# Designing a minibinder for a Rhodobacterales rhodanese domain-containing protein

The target is a rhodanese domain-containing protein from Rhodobacterales.

Target sequence: MRYFLTLLLSIFLNLNVAHAQDIEIEVAQLKNLLGKNAVVIDIRREEEWKQTGVIFGSLLSTFFNKDGTANIDVFLSDLRESVSAEQKILLICRTGRRTKVATKFMRSNTEFKEVFSVIGGITEWKKQGFTTVSYP

Starting binder sequence: QDDDDDDDNDLSEEEMMRRAYEALRSSSSPSAESRKKRKEQRRKQRRWREWLLRYLAQRRQRRRVR

The predicted pose of the binder on its target:
């Protein structure tokens, strides 16, 4: 009897621990979510899209300008036109710095609750051998 | 003219967050300039989407060549 309750508690704790951690995902997780109920948003500037290409299917919407100012009005307008409330939103930039901030900002200040920052950005995506498409 | 220090800014995370809150505060009263920027961004996205569709159509036609 007592061991049954201990076993159930142990199983329950193990199932819940995986949720502790959560504004960041790995590029492998991003790869697995492509084509499912998730949206990838490349928040870099247009010149960066031209330099590296972008992940196929990405929404392209700049969050931070060169001087560090943010494009909140335009960015949120783009999302509200393209993203439903149930979708996971996966933010990618060059290395993960800008998206870590943007993810925290969005979770705290908008209706979008399932927002994640991609660790290592487009740099890590390409390092792992995944492809980009050219941006004209 | 463009500043070359560009894909990462030199700002700390705290400063970037401050800039985002500042921009949120400014956007509470949308302007004609803000609407123009949104219209330009939507046109850019449509052009990108059309380019992607042509790219996919080209790839599909190459596979159908006998």
């Amino acid at each position: 009897m007592r061991y049954f309750l201990t076993l159930l508690l142990s199983i329950f704790l193990n199932l819940n621990v995986a949720h502790a951690q959560d504004i960041e995902i790995e590029v492998a997780q991003l790869k697995n979510l492509l084509g499912k109920n998730a949206v990838v948003i490349d928040i870099r500037r247009e010149e960066e899209w031209k330099q590296t290409g972008v992940i196929f299917g990405s929404l392209l919407s700049t969050f931070f300008n060169k001087d560090g100012t943010a494009n909140i009005d335009v960015f949120l307008s783009d999302l509200r036109e393209s993203v439903s409330a149930e979708q996971k939103i996966l933010l990618i930039c060059r290395t993960g710095r800008r998206t870590k901030v943007a993810t925290k900002f969005m979770r705290s200040n908008t209706e979008f609750k399932e927002v994640f920052s991609v660790i290592g950005g487009i740099t890590e995506w390409k390092k792992q051998g995944f492809t980009t498409v050219s941006y004209p | 003219q463009d500043d070359d220090d560009d894909d990462d800014n030199d700002l700390s995370e705290e400063e970037m967050m401050r800039r985002a809150y500042e921009a949120l505060r400014s956007s509470s009263s949308p302007s004609a300039e803000s609407r123009k920027k949104r219209k330009e961004q939507r046109r850019k996205q449509r052009r990108w989407r059309e380019w992607l569709l042509r790219y996919l159509a080209q790839r599909r036609q190459r596979r159908r060549v006998r």

All structures and outcomes here are computed predictions, plausible but untested by experiment.

## The binder's two helices and N-terminal loop

Q: The starting binder is the first reference for comparison. What happens on changing its alanine 23 to lysine and arginine 42 to alanine?

A: The pair is predicted to diminish binding, so the reference stays. Lys23 touches the target's Ala70 and Ile72, as alanine does, while Ala42 gives up a salt bridge to target Glu81. That loss is a plausible cause, though neither edit is tested alone.

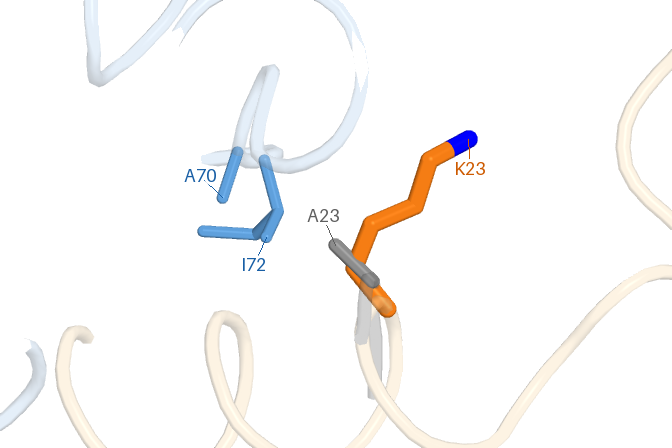
Alanine 23 to lysine beside target Ala70 and Ile72, with the old side chain gray, the new one orange and target residues blue. Each close-up shows one of several predicted models, with close polar atoms joined by dashes; the discussion ignores those that don't recur across predictions.

Q: What about aspartate 7 to proline with tyrosine 55 to leucine?

A: This design is predicted to bind more tightly and becomes the reference. Pro7 gives up a salt bridge to target Arg94 and a backbone hydrogen bond to Arg98, but rests against Glu48 without aspartate's repelling charge. Leu55 reaches target Val133, whereas tyrosine has no lasting contact. Charge relief, added hydrophobic contact or both may explain the gain.

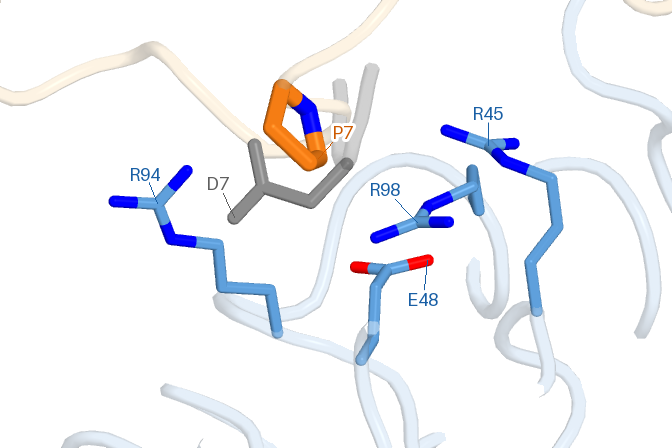
Aspartate 7 to proline, with target Arg45, Glu48, Arg94 and Arg98.

Q: How does the binder respond to methionine 17 to valine plus serine 27 to tyrosine?

A: Weaker binding is predicted, and both edits are dropped. Val17 still touches target Val101 but no longer reaches Phe105. Tyr27 stays against target Asp73 and adds a hydrogen bond to Arg80, which may be too little to repay the lost nonpolar contact.

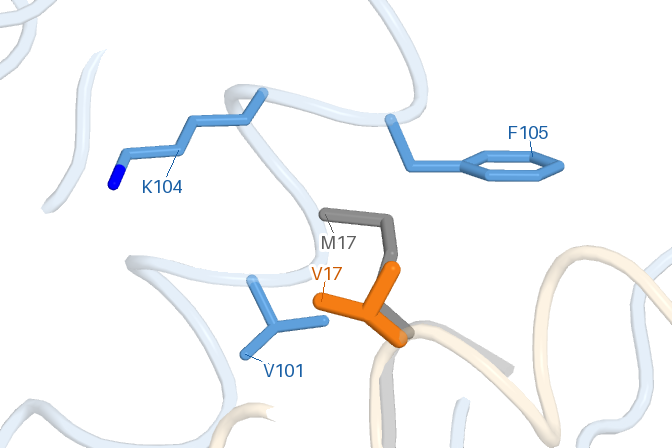
Methionine 17 to valine near target Val101, Lys104 and Phe105.

Q: What does aspartate 3 to glutamate do?

A: Predicted binding barely moves, so Asp3 stays. A glancing contact with target Thr95 becomes a backbone hydrogen bond, which apparently adds little, and the charge is unchanged.

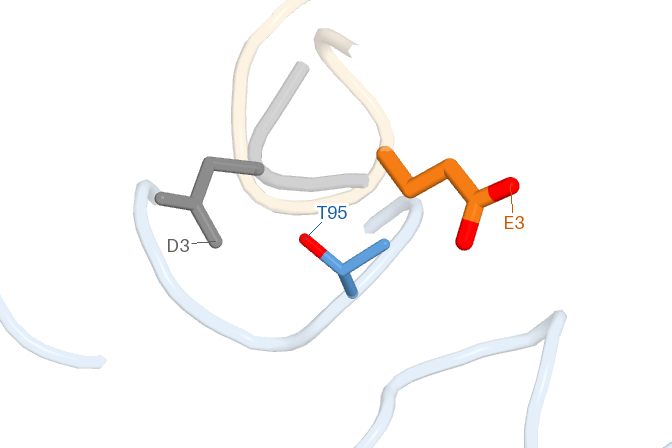
Aspartate 3 to glutamate beside target Thr95, with the old binder overlaid on the new pose.

## Around the target's Asp73, Leu59 and Phe105

Q: What follows from changing the binder's arginine 38 to asparagine?

A: The edit is predicted to diminish binding and is not kept. Asn38 touches target Val74, but arginine's salt bridge to Asp73 is gone. Nearby, the binder's Ser34 and Gln41 lose hydrogen bonds to the target. A long, positive side chain seems to suit this acidic patch and may steady its neighbors.

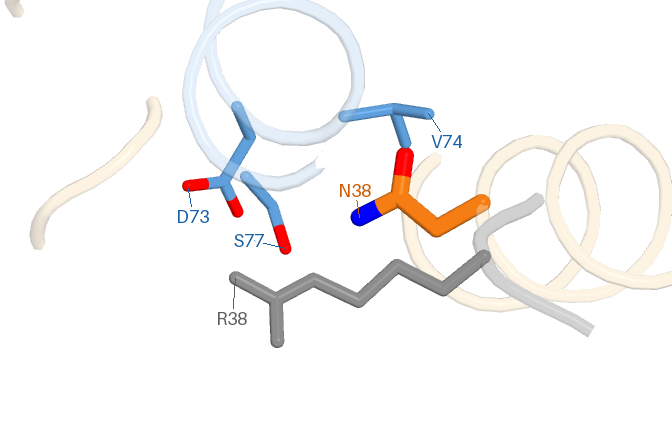
Arginine 38 to asparagine, with target Asp73, Val74 and Ser77.

Q: And glutamine 45 to tryptophan?

A: The variant is predicted to bind more weakly, so Gln45 remains. Glutamine only grazes the target, while tryptophan lies against its Leu59 and Ser82. However, binder Gln41 loses its hydrogen bond to the backbone of target Leu60, suggesting that the bulky ring disturbs the polar fit beside it.

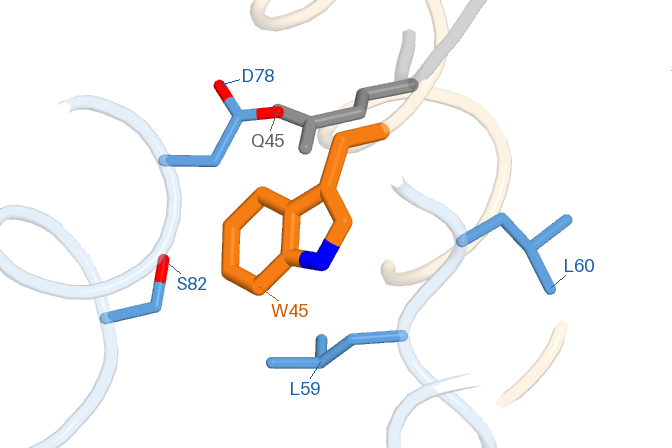
Glutamine 45 to tryptophan among target Leu59, Leu60, Asp78 and Ser82.

Q: What comes of leucine 24 to arginine together with arginine 38 to leucine?

A: These edits are predicted to diminish binding and are set aside. Arg24 keeps contact with target Phe105 and Asn109, hydrogen bonding to the latter, but leaves Ile72. Leu38, like asparagine earlier, trades the salt bridge with target Asp73 for contact with Val74. That repeated loss is suspect, as is a charge placed beside hydrophobic residues.

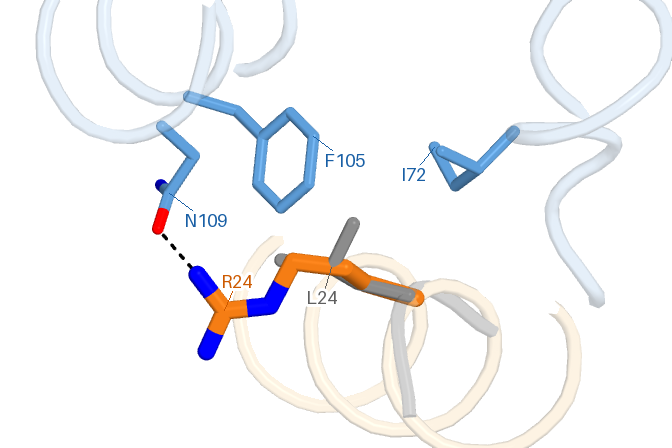
Leucine 24 to arginine beside target Ile72, Phe105 and Asn109.

## The binder's loop and the far end of its second helix

Q: What is the effect of leucine 11 to alanine?

A: Binding is predicted to stay about the same, and the reference keeps Leu11. Alanine loses the contact with target Gly68 but preserves the backbone hydrogen bond to Arg97, an interaction that does not need a large side chain.

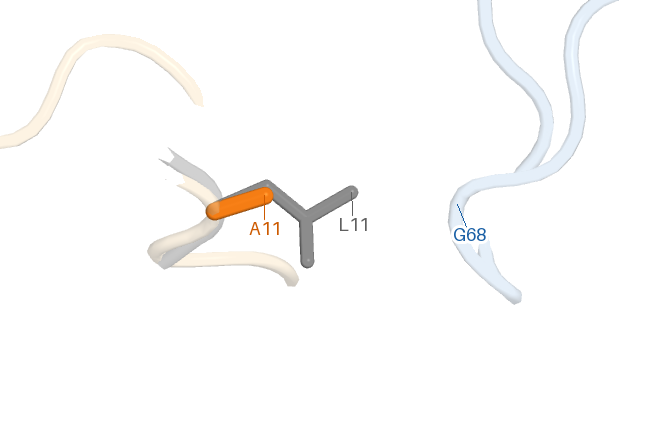
Leucine 11 to alanine next to target Gly68.

Q: How do aspartate 5 to proline, arginine 47 to threonine and leucine 52 to phenylalanine fare together?

A: The design is predicted to bind more weakly and is discarded. In the reference, Asp5 hydrogen bonds to the backbone of target Thr95, Gly96 and Arg98 and pairs with the charge of Arg98. Proline merely brushes target Lys66. Thr47 loses arginine's salt bridge to target Glu46, while Phe52 keeps contact with target Phe56 and adds Gly57. The polar losses probably outweigh that addition.

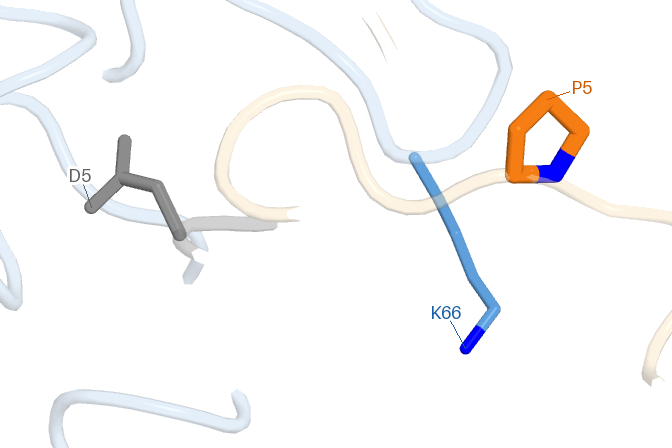
Aspartate 5 to proline near target Lys66, with the old binder overlaid on the new pose.

Q: What if aspartate 5 to proline comes instead with tryptophan 51 to tyrosine?

A: Predicted binding is essentially unchanged, and so is the reference. Pro5 again abandons the target loop around Thr95. Tyr51 touches only target Pro136, where tryptophan also reaches Val133 and Ser134. The contacts do not explain why these losses carry no net cost.

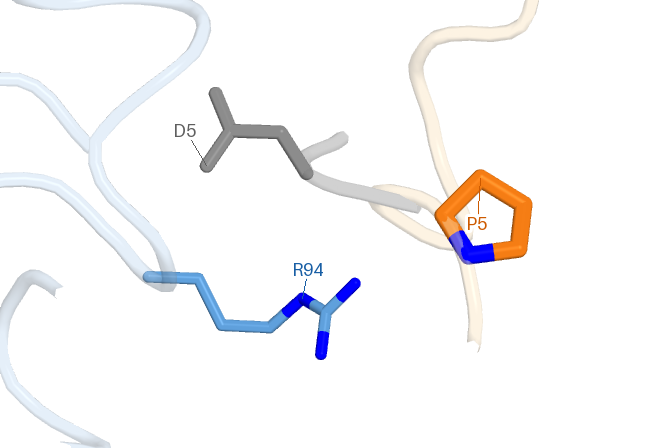
Aspartate 5 to proline with target Arg94, the old binder superimposed on the new pose.

## The target's Arg97 to Asn109 helix and its C-terminus

Q: What happens on changing the binder's tyrosine 21 to alanine?

A: Little change in binding is predicted, and Tyr21 is retained. Tyrosine lies against target Phe105 and hydrogen bonds to Asn109, whereas alanine hardly reaches Phe105. A side chain can evidently look well placed yet contribute little.

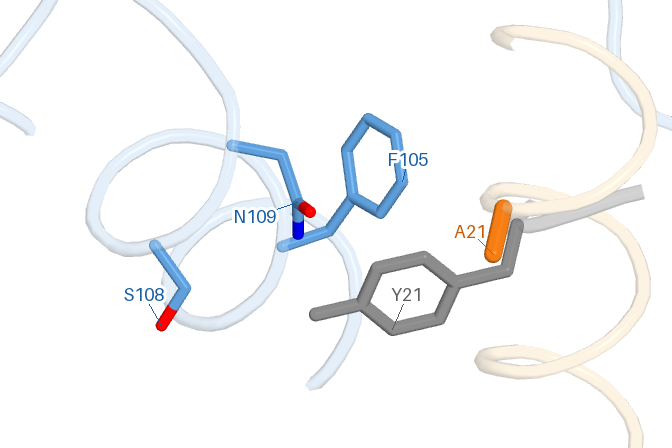
Tyrosine 21 to alanine, with target Phe105, Ser108 and Asn109.

Q: What about proline 7 to asparagine, glutamate 13 to leucine and lysine 44 to isoleucine?

A: Together they are predicted to diminish binding, and none is kept. Asn7 loses touch with target Glu48. Leu13 meets target Arg97 and Val101 but cannot form glutamate's salt bridge to Lys100. Likewise, Ile44 meets target Glu46 and Trp49 without lysine's salt bridge to Glu46. Nonpolar contact appears a poor substitute for these charge pairs, though the edit at position 7 may contribute.

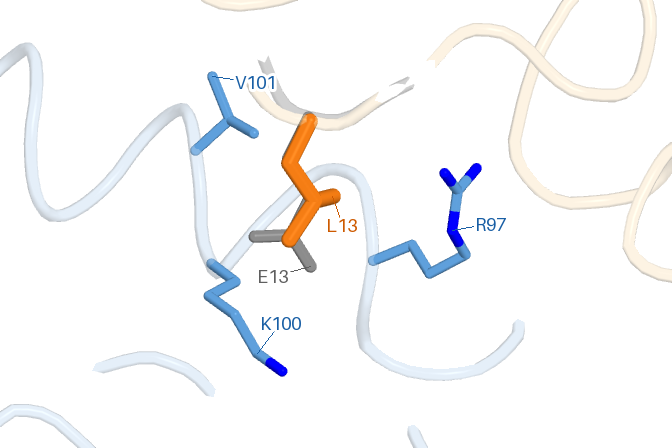
Glutamate 13 to leucine near target Arg97, Lys100 and Val101.

Q: What does tryptophan 51 to tyrosine do alone?

A: It is predicted to boost binding, and Tyr51 enters the reference. The smaller ring again keeps target Pro136 while releasing Val133 and Ser134, and binder Arg38 gains contact with target Val74. That contact also appears in trials without a gain, so the cause is unclear. Since the same edit is neutral alongside Pro5, replacing Asp5 probably has a cost that cancels the benefit.

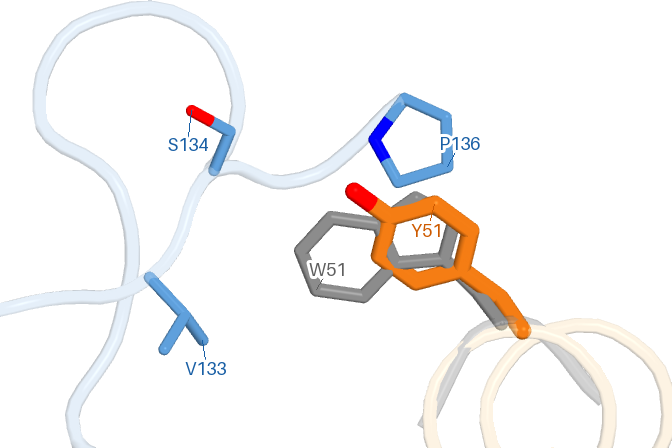
Tryptophan 51 to tyrosine beside target Val133, Ser134 and Pro136.

## The target's phenylalanines and neighboring loops

Q: How does the binder respond to methionine 16 to isoleucine, alanine 20 to methionine and alanine 23 to glutamine?

A: It is predicted to bind far more weakly, so the reference stands. Ile16 keeps target Phe64 and Val101 but loses Arg97 and Arg98. Where Ala20 touches only target Phe105, Met20 also reaches Phe63, Phe64, Ala70 and Val101. Gln23 exchanges packing against target Ala70 and Ile72 for a hydrogen bond to the Ala70 backbone. Larger residues may crowd a helix face that needs to sit close.

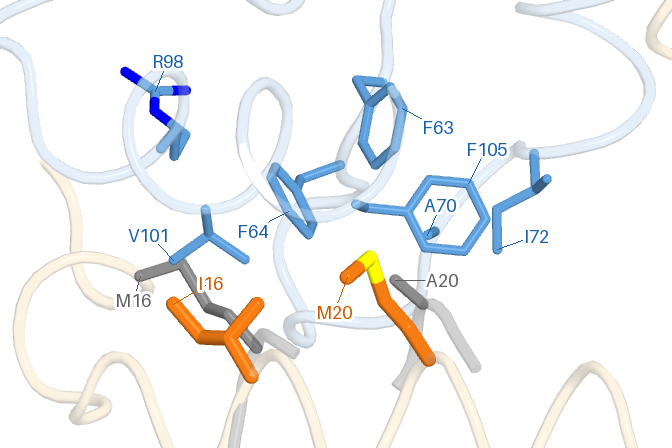
Alanine 20 to methionine and methionine 16 to isoleucine, with target residues including Phe63, Phe64, Val101 and Phe105.

Q: And if alanine 20 to methionine accompanies methionine 16 to serine and leucine 24 to alanine?

A: This combination is predicted to diminish binding sharply and is also dropped. Met20 again spreads across the target's phenylalanines. Ser16 retains only a faint contact with target Val101, and Ala24 keeps target Phe105 but loses Asn109. Met20 is common to both large setbacks, but both also replace Met16, so the blame cannot be assigned.

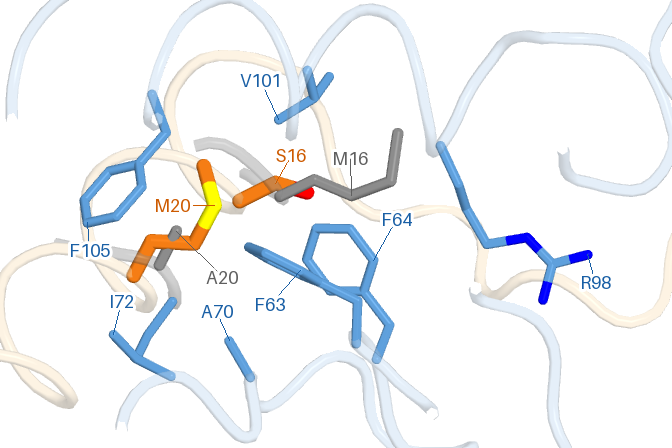
Alanine 20 to methionine and methionine 16 to serine, with target residues including Phe63, Phe64, Ile72 and Phe105.

Q: What comes of aspartate 2 to proline, arginine 19 to glutamine and leucine 52 to glutamine?

A: Tighter binding is predicted, and all three edits join the reference. Pro2 gives up a salt bridge to target Arg97. Gln19 rests on target Gly68 and Thr69, without arginine's hydrogen bonds to the Asp67 and Gly68 backbone. Gln52 preserves contact with target Phe56 and adds a hydrogen bond to the Gly57 backbone. Binder Ala20 also now reaches target Phe63. The new bond or a closer helix fit could be responsible, but no edit is isolated.

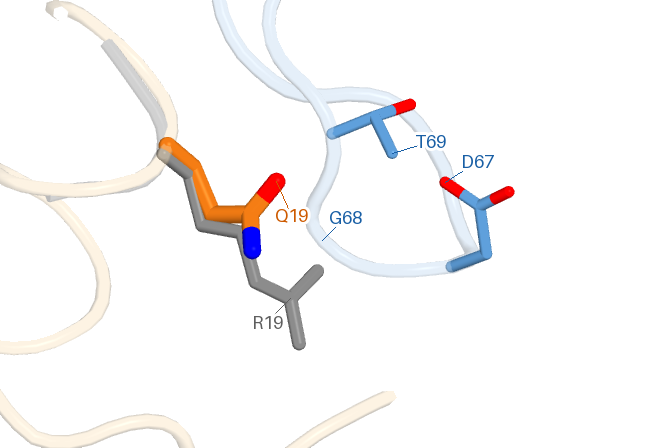
Arginine 19 to glutamine beside target Asp67, Gly68 and Thr69.

Q: What is the effect of aspartate 8 to valine, methionine 16 to leucine and lysine 44 to arginine?

A: Predicted binding holds about level, and the edits are not adopted. Val8 touches target Arg98, shedding both a salt bridge to Arg45 and a repulsion from Glu47. Arg44 maintains the salt bridge to target Glu46 and adds contact with Trp49. Leu16 keeps target Phe64 and Val101 while losing Arg97 and Arg98, just as isoleucine does, so that loss alone is unlikely to explain the earlier large setback.

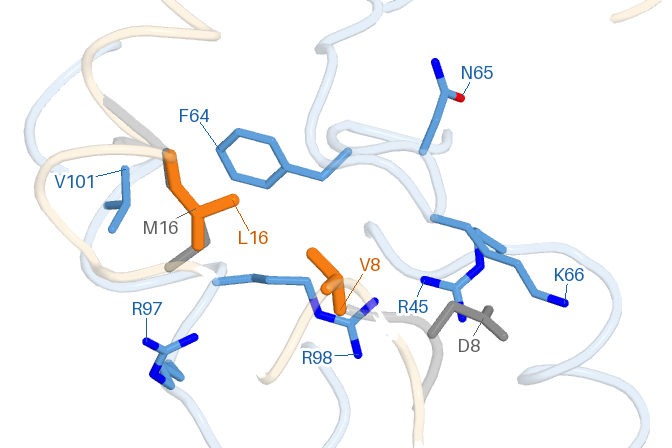
Methionine 16 to leucine and aspartate 8 to valine, with target residues including Arg45, Phe64, Arg98 and Val101.

## The whole interface

The best design overall is predicted to bind far more tightly than the start. It carries aspartate 2 to proline, aspartate 7 to proline, arginine 19 to glutamine, tryptophan 51 to tyrosine, leucine 52 to glutamine and tyrosine 55 to leucine.

Final binder sequence: QPDDDDPDNDLSEEEMMRQAYEALRSSSSPSAESRKKRKEQRRKQRRWREYQLRLLAQRRQRRRVR

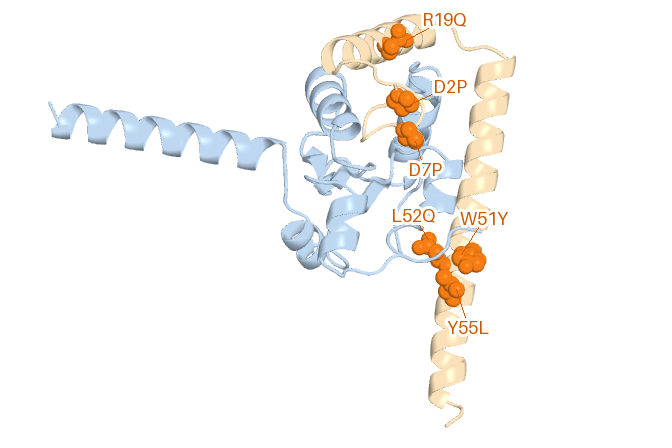
The final complex, with the target pale blue, the binder pale orange and side chains that differ from the start as orange spheres.

On the binder's first helix, the predictions favor a nonpolar face against target Phe63, Phe64, Ile72, Val101 and Phe105. That means sizable hydrophobic side chains at Met16, Met17 and Leu24, with small ones at Ala20 and Ala23, although this evidence comes from combined edits. Leucine appears tolerable at position 16, and the side chains of Tyr21 and the loop's Leu11 seem dispensable.

Around that face, they favor complementary charges, most clearly binder Arg38 opposite target Asp73. More tentatively, binder Asp5 suits the target's Thr95 to Arg98 stretch, and binder Glu13, Arg42 and Lys44 suit target Lys100, Glu81 and Glu46, respectively. An uncharged proline at position 7 sits well beside target Glu48. Along the second helix, tyrosine is preferred to tryptophan at position 51, against target Pro136. Binder Trp48 spans target Val54, Leu60 and Tyr135 but is never varied, while binder Gln52, Leu55 and Leu56 cover target Phe56.

The predictions argue against enlarging the small residues of the first helix while altering their hydrophobic neighbors, placing tryptophan at position 45, and trading the helices' salt bridges for nonpolar contact. On this target, touching more residues is a poor guide to tighter predicted binding.